The target is a DUF190 domain-containing protein from Gammaproteobacteria.

Target sequence: MKRETVSVVRIYLRESEHLLHRIEKLLREEGKVAGLTVLRAVEGFTGQGEKHSAFLLDLSLDLPLVIEFFDSPERVEQLLALLTAHFDLPHIITWSADRVSA

Starting nanobody binder, numbered sequentially along the chain: QVQLQESGGGLVQAGGSLRLSCAASGSILSRFSVGWYRQAPGKQRELVAVIYKEFTSYADSVKGRFTISRDNAKNTVYLQMDSLRPEDTAVYYCNADNFRSPDANYWGQGTQVTVSS

Backbone model:
């Protein structure tokens, strides 16, 4: 069993017409990214108080999303530098974790 | 196995310019994210600039003064450093990372940049 330190990133955003696709284009290299999950929230709000929900039949492009990925601390540093330079992403959190592998 | 060789460092007066080169062998750098880092004595290594595909990013302390670029024909990434300041004095390292592979992260040996006042 191996333990390797990784940085985990979560980006909280509202889906716009092209934002998710544009972020994925940066993160992907010909069919792969190290580990990326897109989570669609049922409900959420930011510090501005406006609530967004996927339960309404009138779905909008502003649905709450979380982009989560992890990789080595060094790779995450470069990816975050690139992401923040090209997108307005005010709600990013990161933390250190151990990846366990056999 | 990728080998990276930095060059172009040296002593320069404040306000001057240097161009660092990071040349690669063993693989094609255009497939990599290439970052320039620097480390001053007693400080942690910091990311200065990175280039990946058509995307670039710079540390706030160097924006407008440093430019990262790539020459795919020469398999080389450059860091053009203009308007140098004494606080830019550090060992500069090139890093190449292939995001598709957990083991494809490579470092050069470093090149010293010294900026005198």
């Amino acid at each position: 069993m191996k333990r390797e330190t990784v940085s985990v990133v979560r980006i909280y955003l509202r889906e716009s017409e092209h934002l998710l696709h544009r972020i994925e284009k940066l993160l992907r290299e010909e069919g792969k990214v190290a580990g990326l999950t897109v989570l669609r929230a049922v409900e959420g709000f930011t510090g501005q108080g406006e609530k967004h929900s996927a339960f309404l039949l009138d779905l909008s492009l502003d649905l709450p999303l979380v982009i989560e990925f992890f990789d080595s601390p060094e790779r995450v540093e470069q990816l975050l530098a690139l992401l923040t330079a090209h997108f307005d992403l005010p709600h990013i959190i990161t933390w250190s974790a151990d990846r366990v592998s056999a | 196995q990728v080998q990276l060789q930095e060059s172009g460092g040296g002593l320069v007066q404040a306000g001057g310019s240097l161009r660092l080169s990071c040349a690669a062998s063993g693989s094609i750098l255009s497939r990599f994210s290439v970052g320039w880092y620097r480390q001053a004595p007693g400080k942690q290594r910091e990311l200065v600039a990175v280039i990946y595909k058509e995307f670039t990013s710079y540390a706030d302390s160097v924006k407008g003064r440093f430019t990262i670029s790539r020459d795919n024909a020469k398999n080389t990434v450059y860091l053009q450093m203009d308007s140098l300041r004494p606080e830019d004095t550090a060992v500069y390292y090139c890093n190449a990372d292939n995001f598709r592979s957990p083991d494809a992260n490579y470092w050069g040996q470093g090149t010293q940049v010294t900026v005198s006042s």

Every structure here is computed rather than measured, so each effect on binding is a prediction.

## Mutant 1

Binder Phe99 to Ala shortens a CDR3 side chain that rests against target Arg75 and Leu79. Predicted binding is diminished. The mutant has no reliable placement on the target, perhaps because a methyl group gives up the ring's contact area and offers no polar interaction in return. The starting sequence remains the working design.

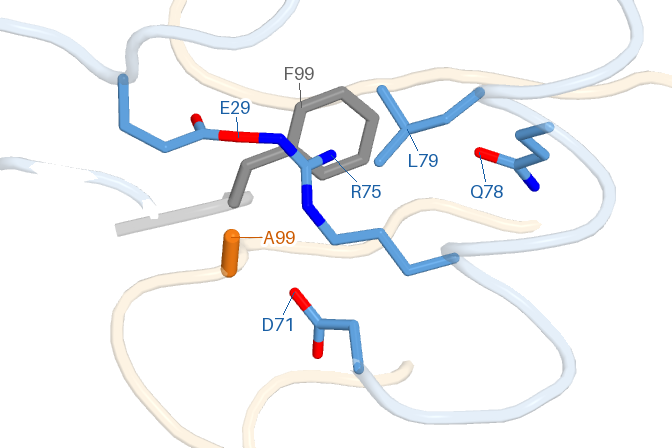
Phe99 to Ala near target Arg75 and Leu79, with the old side chain gray, the new one orange and target residues blue. Each close-up shows one of several predicted models, with close polar atoms joined by dashes; the text goes by what most predictions agree on, which may be fewer bonds.

## Mutant 2

Three CDR3 residues change: Asp97 to Tyr, Asn98 to Tyr and Phe99 to Leu. Asp97 forms a salt bridge with target Arg75, Asn98 grazes that arginine, and Phe99 lies against it and target Leu79.

Taken together, the mutations appear to disfavor binding in the model and are dropped. No convincing complex emerges. Two new rings may crowd the loop just as it loses its charge pairing with Arg75.

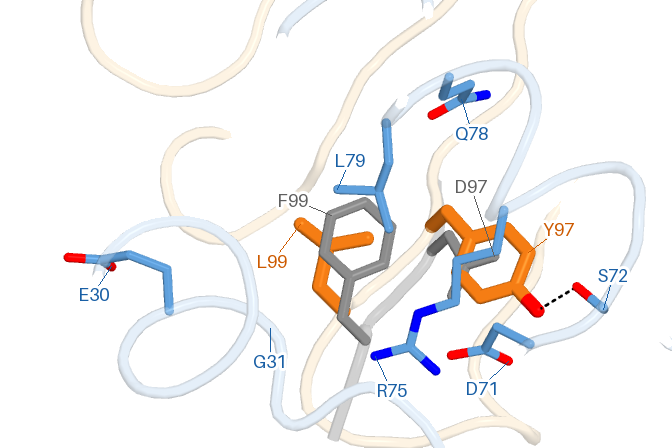
Phe99 to Leu and Asp97 to Tyr near target Arg75, Gln78 and Leu79.

## Mutant 3

Tyr52 to Leu in CDR2 is combined with Asp97 to Asn and Arg100 to Ser in CDR3. On the target, Tyr52 contacts Leu82, Asp97 pairs with Arg75, and Arg100 leans on Glu30.

Predicted affinity improves, and this becomes the working design. Leu52 keeps Leu82 and reaches Glu30, Asn97 hydrogen-bonds to Arg75 and lies against it, and Ser100 just brushes target Lys32. The salt bridge is evidently dispensable in this combination. Leucine may fit the nonpolar patch better than tyrosine, though its contribution is not isolated.

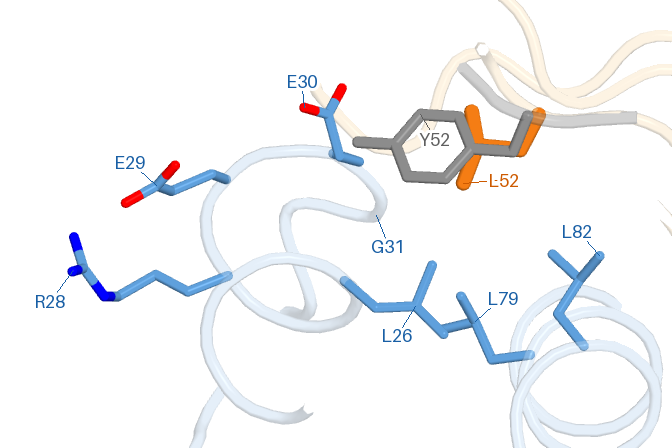
Tyr52 to Leu near target Leu26, Glu30, Leu79 and Leu82.

## Mutant 4

Phe99 to Asp replaces a ring that now contacts target Gly31, Lys32, Arg75 and Leu79, at a position whose backbone hydrogen-bonds to Arg75. This CDR3 mutation is predicted to favor binding and is kept.

Asp99 only skims Lys32 and Arg75. However, binder Asn97 gains a backbone hydrogen bond to Arg75 and a hydrogen bond to target Gln78, and framework Tyr37 meets target Glu77. A carboxylate plausibly suits the two basic neighbors, something alanine could not offer, and the loop may settle better around it.

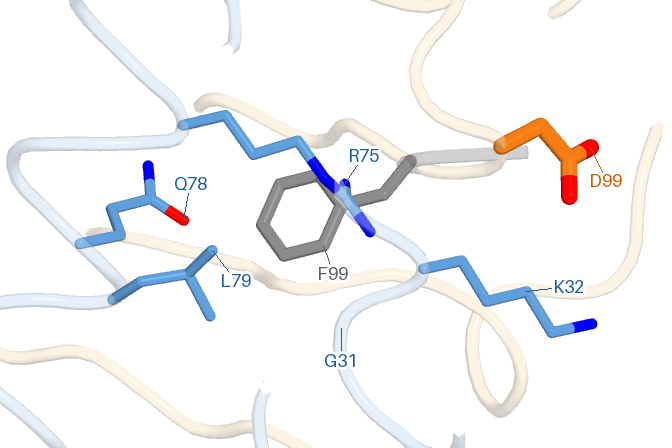
Phe99 to Asp near target Lys32, Arg75 and Leu79.

## Mutant 5

The mutations are Leu52 to Phe, Thr56 to Asp, Ser57 to Asp and Asp103 to Asn. Leu52 contacts target Glu30 and Leu82, and Thr56 makes a backbone hydrogen bond to target His86. Ser57 hydrogen-bonds to the backbone of target Ala81 and sits against Ala81 and Leu82. Asp103 has no lasting partner.

The modeled hold on the target is far looser, with no dependable binding geometry, and the set is discarded. Two carboxylates beside a largely nonpolar helix face could be costly, especially as Asp57 cannot donate the serine's hydrogen bond.

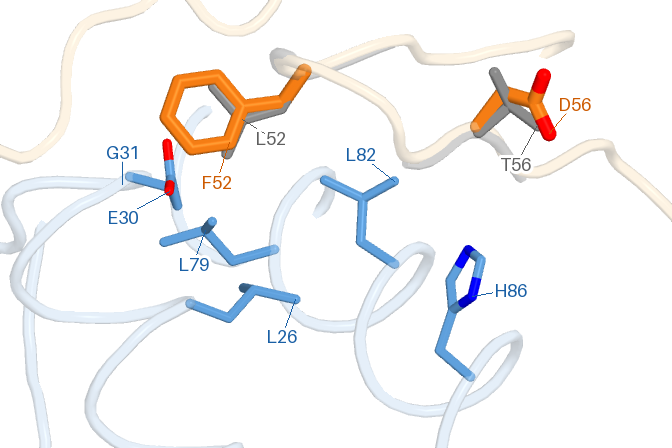
Leu52 to Phe and Thr56 to Asp, overlaid on the working design's pose, near target Leu82 and His86.

## Mutant 6

Here Gly35 to Glu, Ser57 to Gly, Asn98 to Ser and Asn105 to Lys are examined. On the target, Gly35 lightly touches Gln78, Ser57 holds Ala81 and Leu82, Asn98 grazes Arg75, and Asn105 hydrogen-bonds to Glu74.

Predicted binding is sharply diminished, so the working design stands. The complex is too uncertain to assign contacts. Glycine removes the hydroxyl at binder position 57, and Glu35 may force a charged side chain into a tight space beside Gln78.

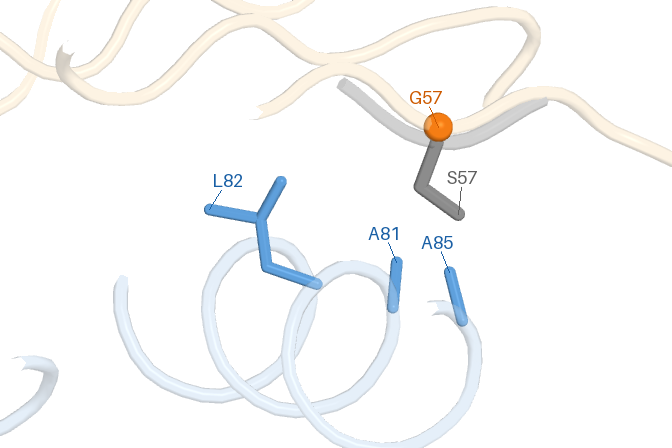
Ser57 to Gly, overlaid on the working design's pose, near target Ala81, Leu82 and Ala85.

## Mutant 7

This mutant carries Val34 to Ser, Phe55 to Met, Ser57 to Ile and Ser100 to Val. On the target, Val34 brushes Gln78, Phe55 rests on Leu26 and His86, Ser57 bonds to the Ala81 backbone, and Ser100 skims Ala34, Asp71 and Arg99.

As a group, these appear to disfavor binding strongly in the model and are not kept. No trustworthy pose results. Isoleucine cannot replace the Ser57 hydrogen bond, and Ser34 may weaken the nanobody's core, where this position usually points.

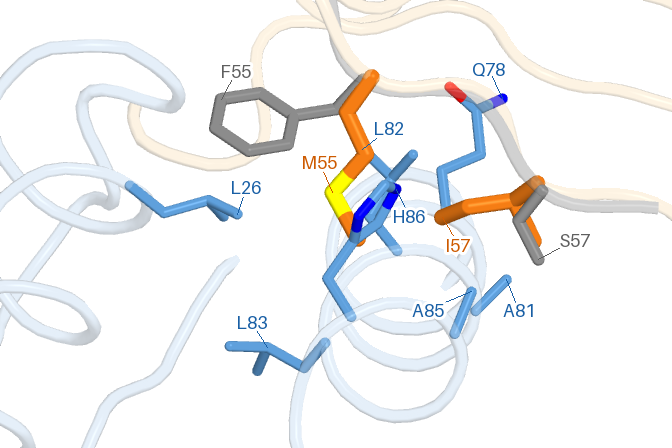
Phe55 to Met and Ser57 to Ile, overlaid on the working design's pose, near target Leu26, Ala81, Leu82 and His86.

## Mutant 8

Arg31 to Thr changes a CDR1 residue with no persistent target contact, and Asn98 to Arg changes one at the edge of target Arg75. Predicted affinity rises above the working design, and both are carried forward.

Thr31 stays clear of the target, while Arg98 makes only glancing contact with target Gly31, Lys32 and Arg75. Binder Tyr37 loses target Glu77, and Asn97 loses its backbone bond to Arg75. These contacts do not explain the gain.

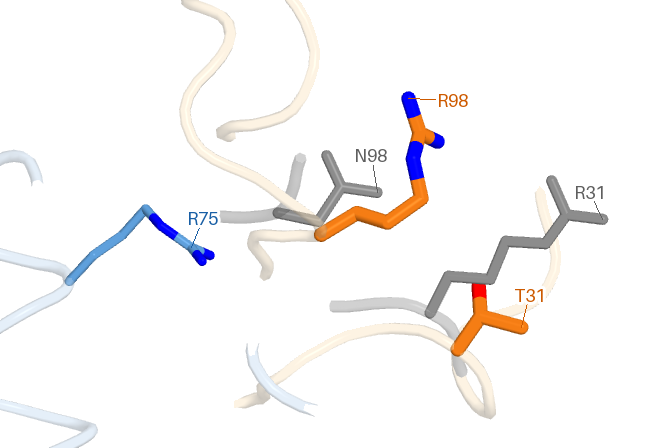
Asn98 to Arg and Arg31 to Thr, with target Arg75.

## Mutant 9

Ser57 to Trp alters the hydrogen-bond partner of target Ala81, and Ser100 to Asp alters a residue now nestled against target Ala34. The pair is predicted to disfavor binding heavily and is set aside.

Trp57 covers target Ala81, Leu82 and Ala85 but lacks the hydrogen bond, and Asp100 loses regular contact. Binder Lys53 gains a salt bridge with target Glu30. The added contacts apparently cannot make up for what the two serines provide.

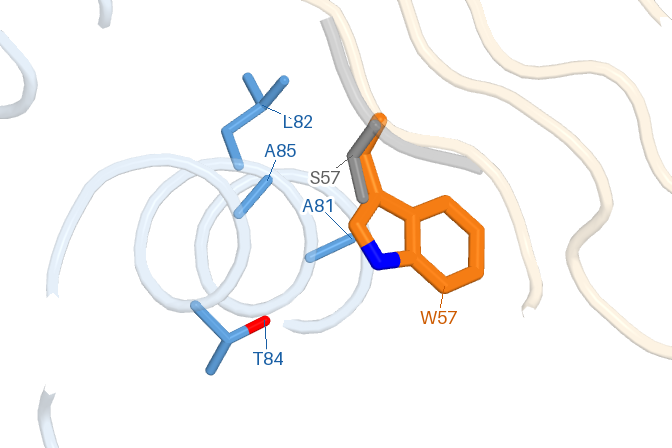
Ser57 to Trp near target Ala81, Leu82 and Ala85.

## Mutant 10

The mutations are Phe55 to Leu, Arg98 to Asn, Asp99 to Phe and Ser100 to Arg, the last three restoring starting residues. On the target, Phe55 contacts Leu26 and His86, Arg98 skirts Gly31, Lys32 and Arg75, Asp99 rests on Lys32, and Ser100 on Ala34.

The computed hold is much looser, and the working design is unchanged. Leu55 keeps only His86, Asn98 disengages, Phe99 lies against Gly31, Lys32 and Arg75, and Arg100 merely grazes Lys32. Binder Asn97 loses its hydrogen bonds to target Arg75 and Gln78, suggesting that its loop neighbors help position it.

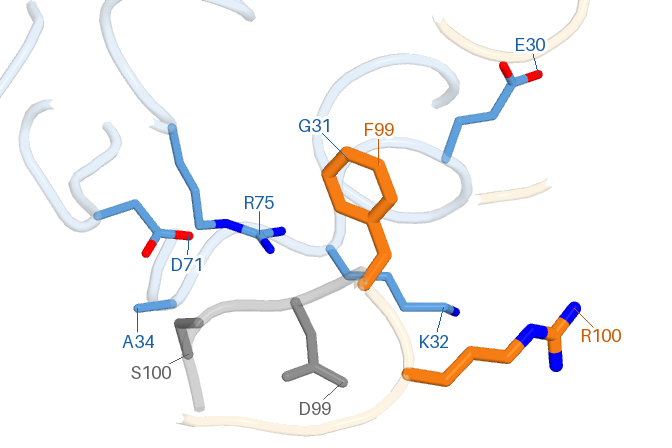
Asp99 to Phe and Ser100 to Arg near target Lys32, Ala34 and Arg75.

## Mutant 11

Here Ser57 to Val, Arg98 to Gln and Asn105 to Arg are examined. Ser57 and Asn105 hydrogen-bond to target Ala81 and Glu74 respectively, while Arg98 is peripheral. Predicted binding is greatly diminished, and none is retained.

Arg105 forms salt bridges with target Glu4 and Glu74, and Gln98 remains peripheral. Val57 extends to target Ala85 but loses the hydrogen bond. Binder Trp107 leaves Glu74, Asn97 trades its side-chain bond to target Arg75 for a backbone one, and Glu54 approaches the like-charged target Glu30. These disturbances seem to outweigh the new salt bridges.

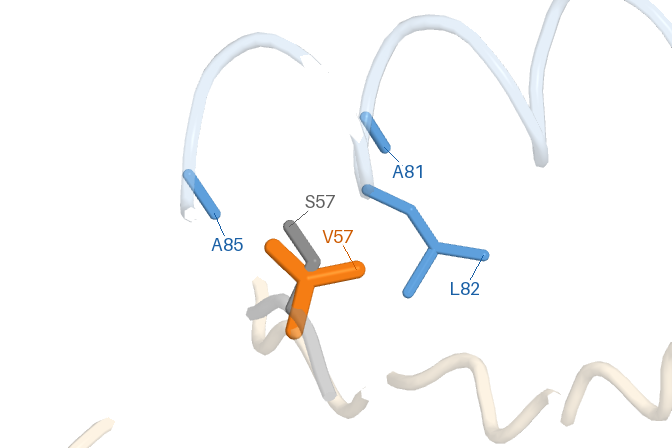
Ser57 to Val near target Ala81, Leu82 and Ala85.

## Mutant 12

Val50 to Phe, Lys53 to Glu, Phe55 to Asn and Asn97 to Thr come together. On the target, Val50 contacts Gln78 and Leu82, Lys53 lies along Glu30, Phe55 covers Leu26 and His86, and Asn97 hydrogen-bonds to Arg75 and Gln78.

Jointly they appear to disfavor binding severely in the model and are dropped. With no credible placement, the causes are conjecture: Phe50 may be too large, Glu53 may repel Glu30, Asn55 gives up nonpolar surface, and Thr97 lacks the bridging amide.

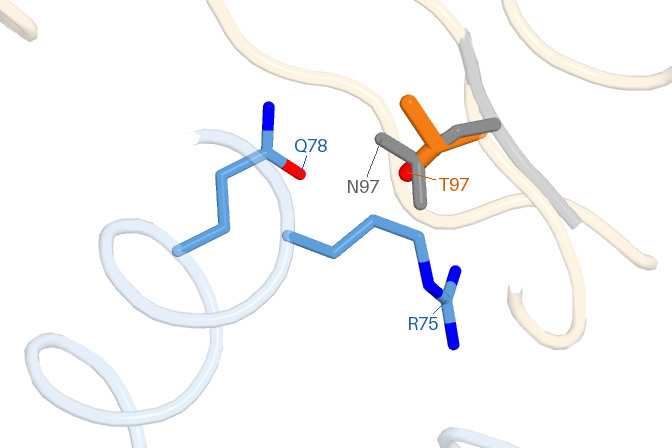
Asn97 to Thr, overlaid on the working design's pose, near target Arg75 and Gln78.

## Mutant 13

The mutations are Leu52 to Tyr, Thr56 to Met, Asp99 to Glu and Asn105 to Ser. On the target, Leu52 contacts Glu30 and Leu82, the Thr56 backbone bonds to His86, Asp99 rests on Lys32, and Asn105 bonds to Glu74.

Predicted affinity falls far below the working design, which stays. Tyr52 exchanges Glu30 for target Leu79, and Met56 preserves the backbone bond. Glu99 forms a salt bridge with Lys32 but also presses against target Glu29, a likely repulsion. Ser105 hardly reaches Glu74. Despite a few gains elsewhere, binder Asn97 loses its hydrogen bond to target Arg75, and Ser100 and Trp107 lose their contacts.

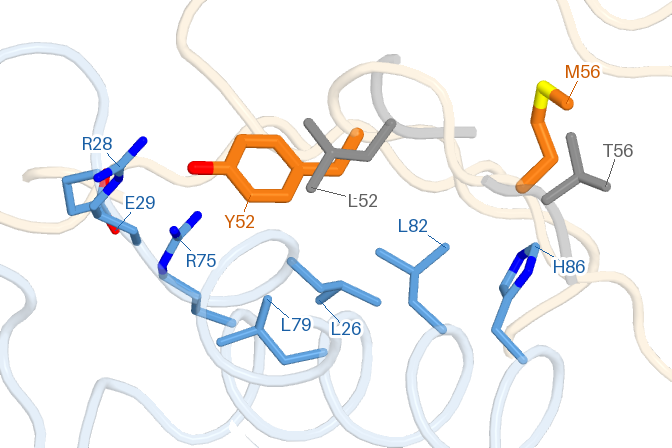
Leu52 to Tyr and Thr56 to Met near target Leu79, Leu82 and His86.

## Mutant 14

Ser101 to Asp changes a CDR3 residue that currently has no consistent target partner. It has an essentially neutral influence on predicted binding and is not adopted. Asp101 finds no partner either, so the charge probably faces solvent.

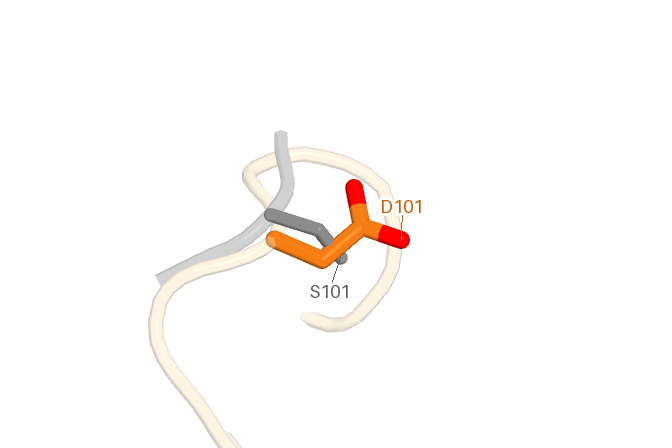
Ser101 to Asp, with no target residue close enough to draw.

## Mutant 15

Leu52 to Asp, Ser100 to Arg and Asn105 to Glu replace residues that contact target Glu30 and Leu82, Ala34, and Glu74, respectively. The modeled hold is far looser, and the mutant is discarded.

No well-defined complex forms. Asp52 and Glu105 would each put a negative charge beside a target glutamate, and Arg100 would bring a positive one near target Lys32, so repulsion is a reasonable explanation.

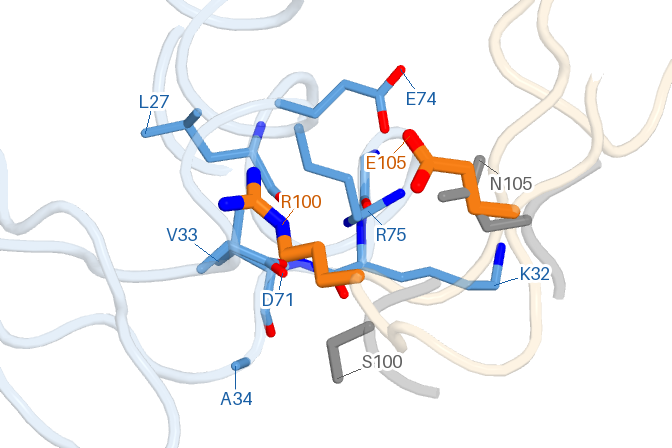
Ser100 to Arg and Asn105 to Glu, overlaid on the working design's pose, near target Lys32, Ala34 and Glu74.

## Mutant 16

Here Leu29 to Ile, Ser33 to Ala, Glu54 to Leu and Phe55 to Met are examined. Leu29 and Glu54 have no stable target contact, Ser33 hydrogen-bonds to target Gln78, and Phe55 rests on target Leu26 and His86.

Predicted binding is enhanced, and all four are kept. Ile29 and Leu54 stay off the target, and Ala33 only brushes Gln78. Met55 retains both contacts and adds target Phe87, perhaps because its flexible chain reaches deeper. Met55 also appears in mutant 7, so its value may depend on the accompanying mutations.

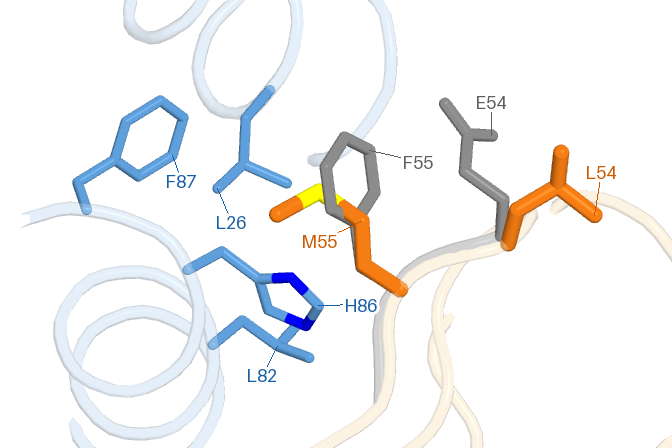
Phe55 to Met and Glu54 to Leu near target Leu26, His86 and Phe87.

## What the target wants

Mutant 16 is the best design overall, with a confidently modeled interface and predicted binding far better than the start. Relative to the starting sequence, it carries Ile29, Thr31, Ala33, Leu52, Leu54, Met55, Asn97, Arg98, Asp99 and Ser100.

Final sequence: QVQLQESGGGLVQAGGSLRLSCAASGSIISTFAVGWYRQAPGKQRELVAVILKLMTSYADSVKGRFTISRDNAKNTVYLQMDSLRPEDTAVYYCNANRDSSPDANYWGQGTQVTVSS

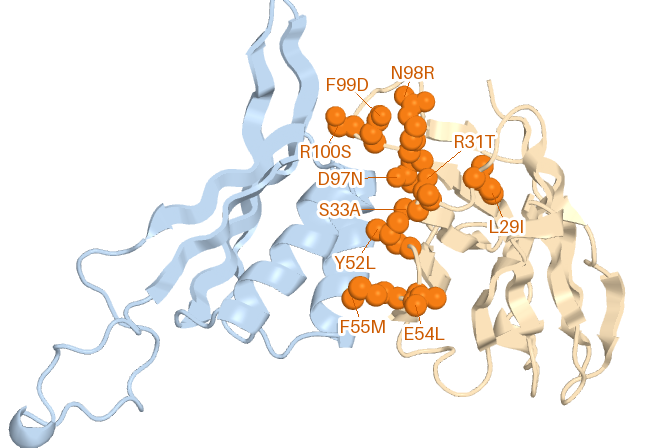
The final complex, with the target pale blue, the binder pale orange and side chains that differ from the start as orange spheres.

The predictions favor moderately sized nonpolar side chains over target Leu26, Leu82, His86 and Phe87, supplied by binder Val50, Leu52 and Met55. Beside them, Lys53 lies along target Glu30, the Thr56 backbone bonds to His86, and Ser57 bonds to the target Ala81 backbone. Every mutant replacing Ser57 fares far worse, although each carries other mutations too.

The polar part of the site favors hydrogen-bonding groups. Binder Tyr37, Asn95 and Asn97 converge on target Gln78, with Leu47 alongside, and Asn97 also holds target Arg75. Asn105 and Trp107 meet target Glu74. A short acidic residue at binder position 99, near target Lys32 and Arg75, is the only gain isolated by a single mutation, and a small serine at 100 suits target Ala34.

The predictions argue against acidic side chains near target Glu29, Glu30 and Glu74, aromatic rings at binder position 52, and extra bulk or salt bridges that come at the expense of the hydrogen bonds made by Ser57 and Asn97.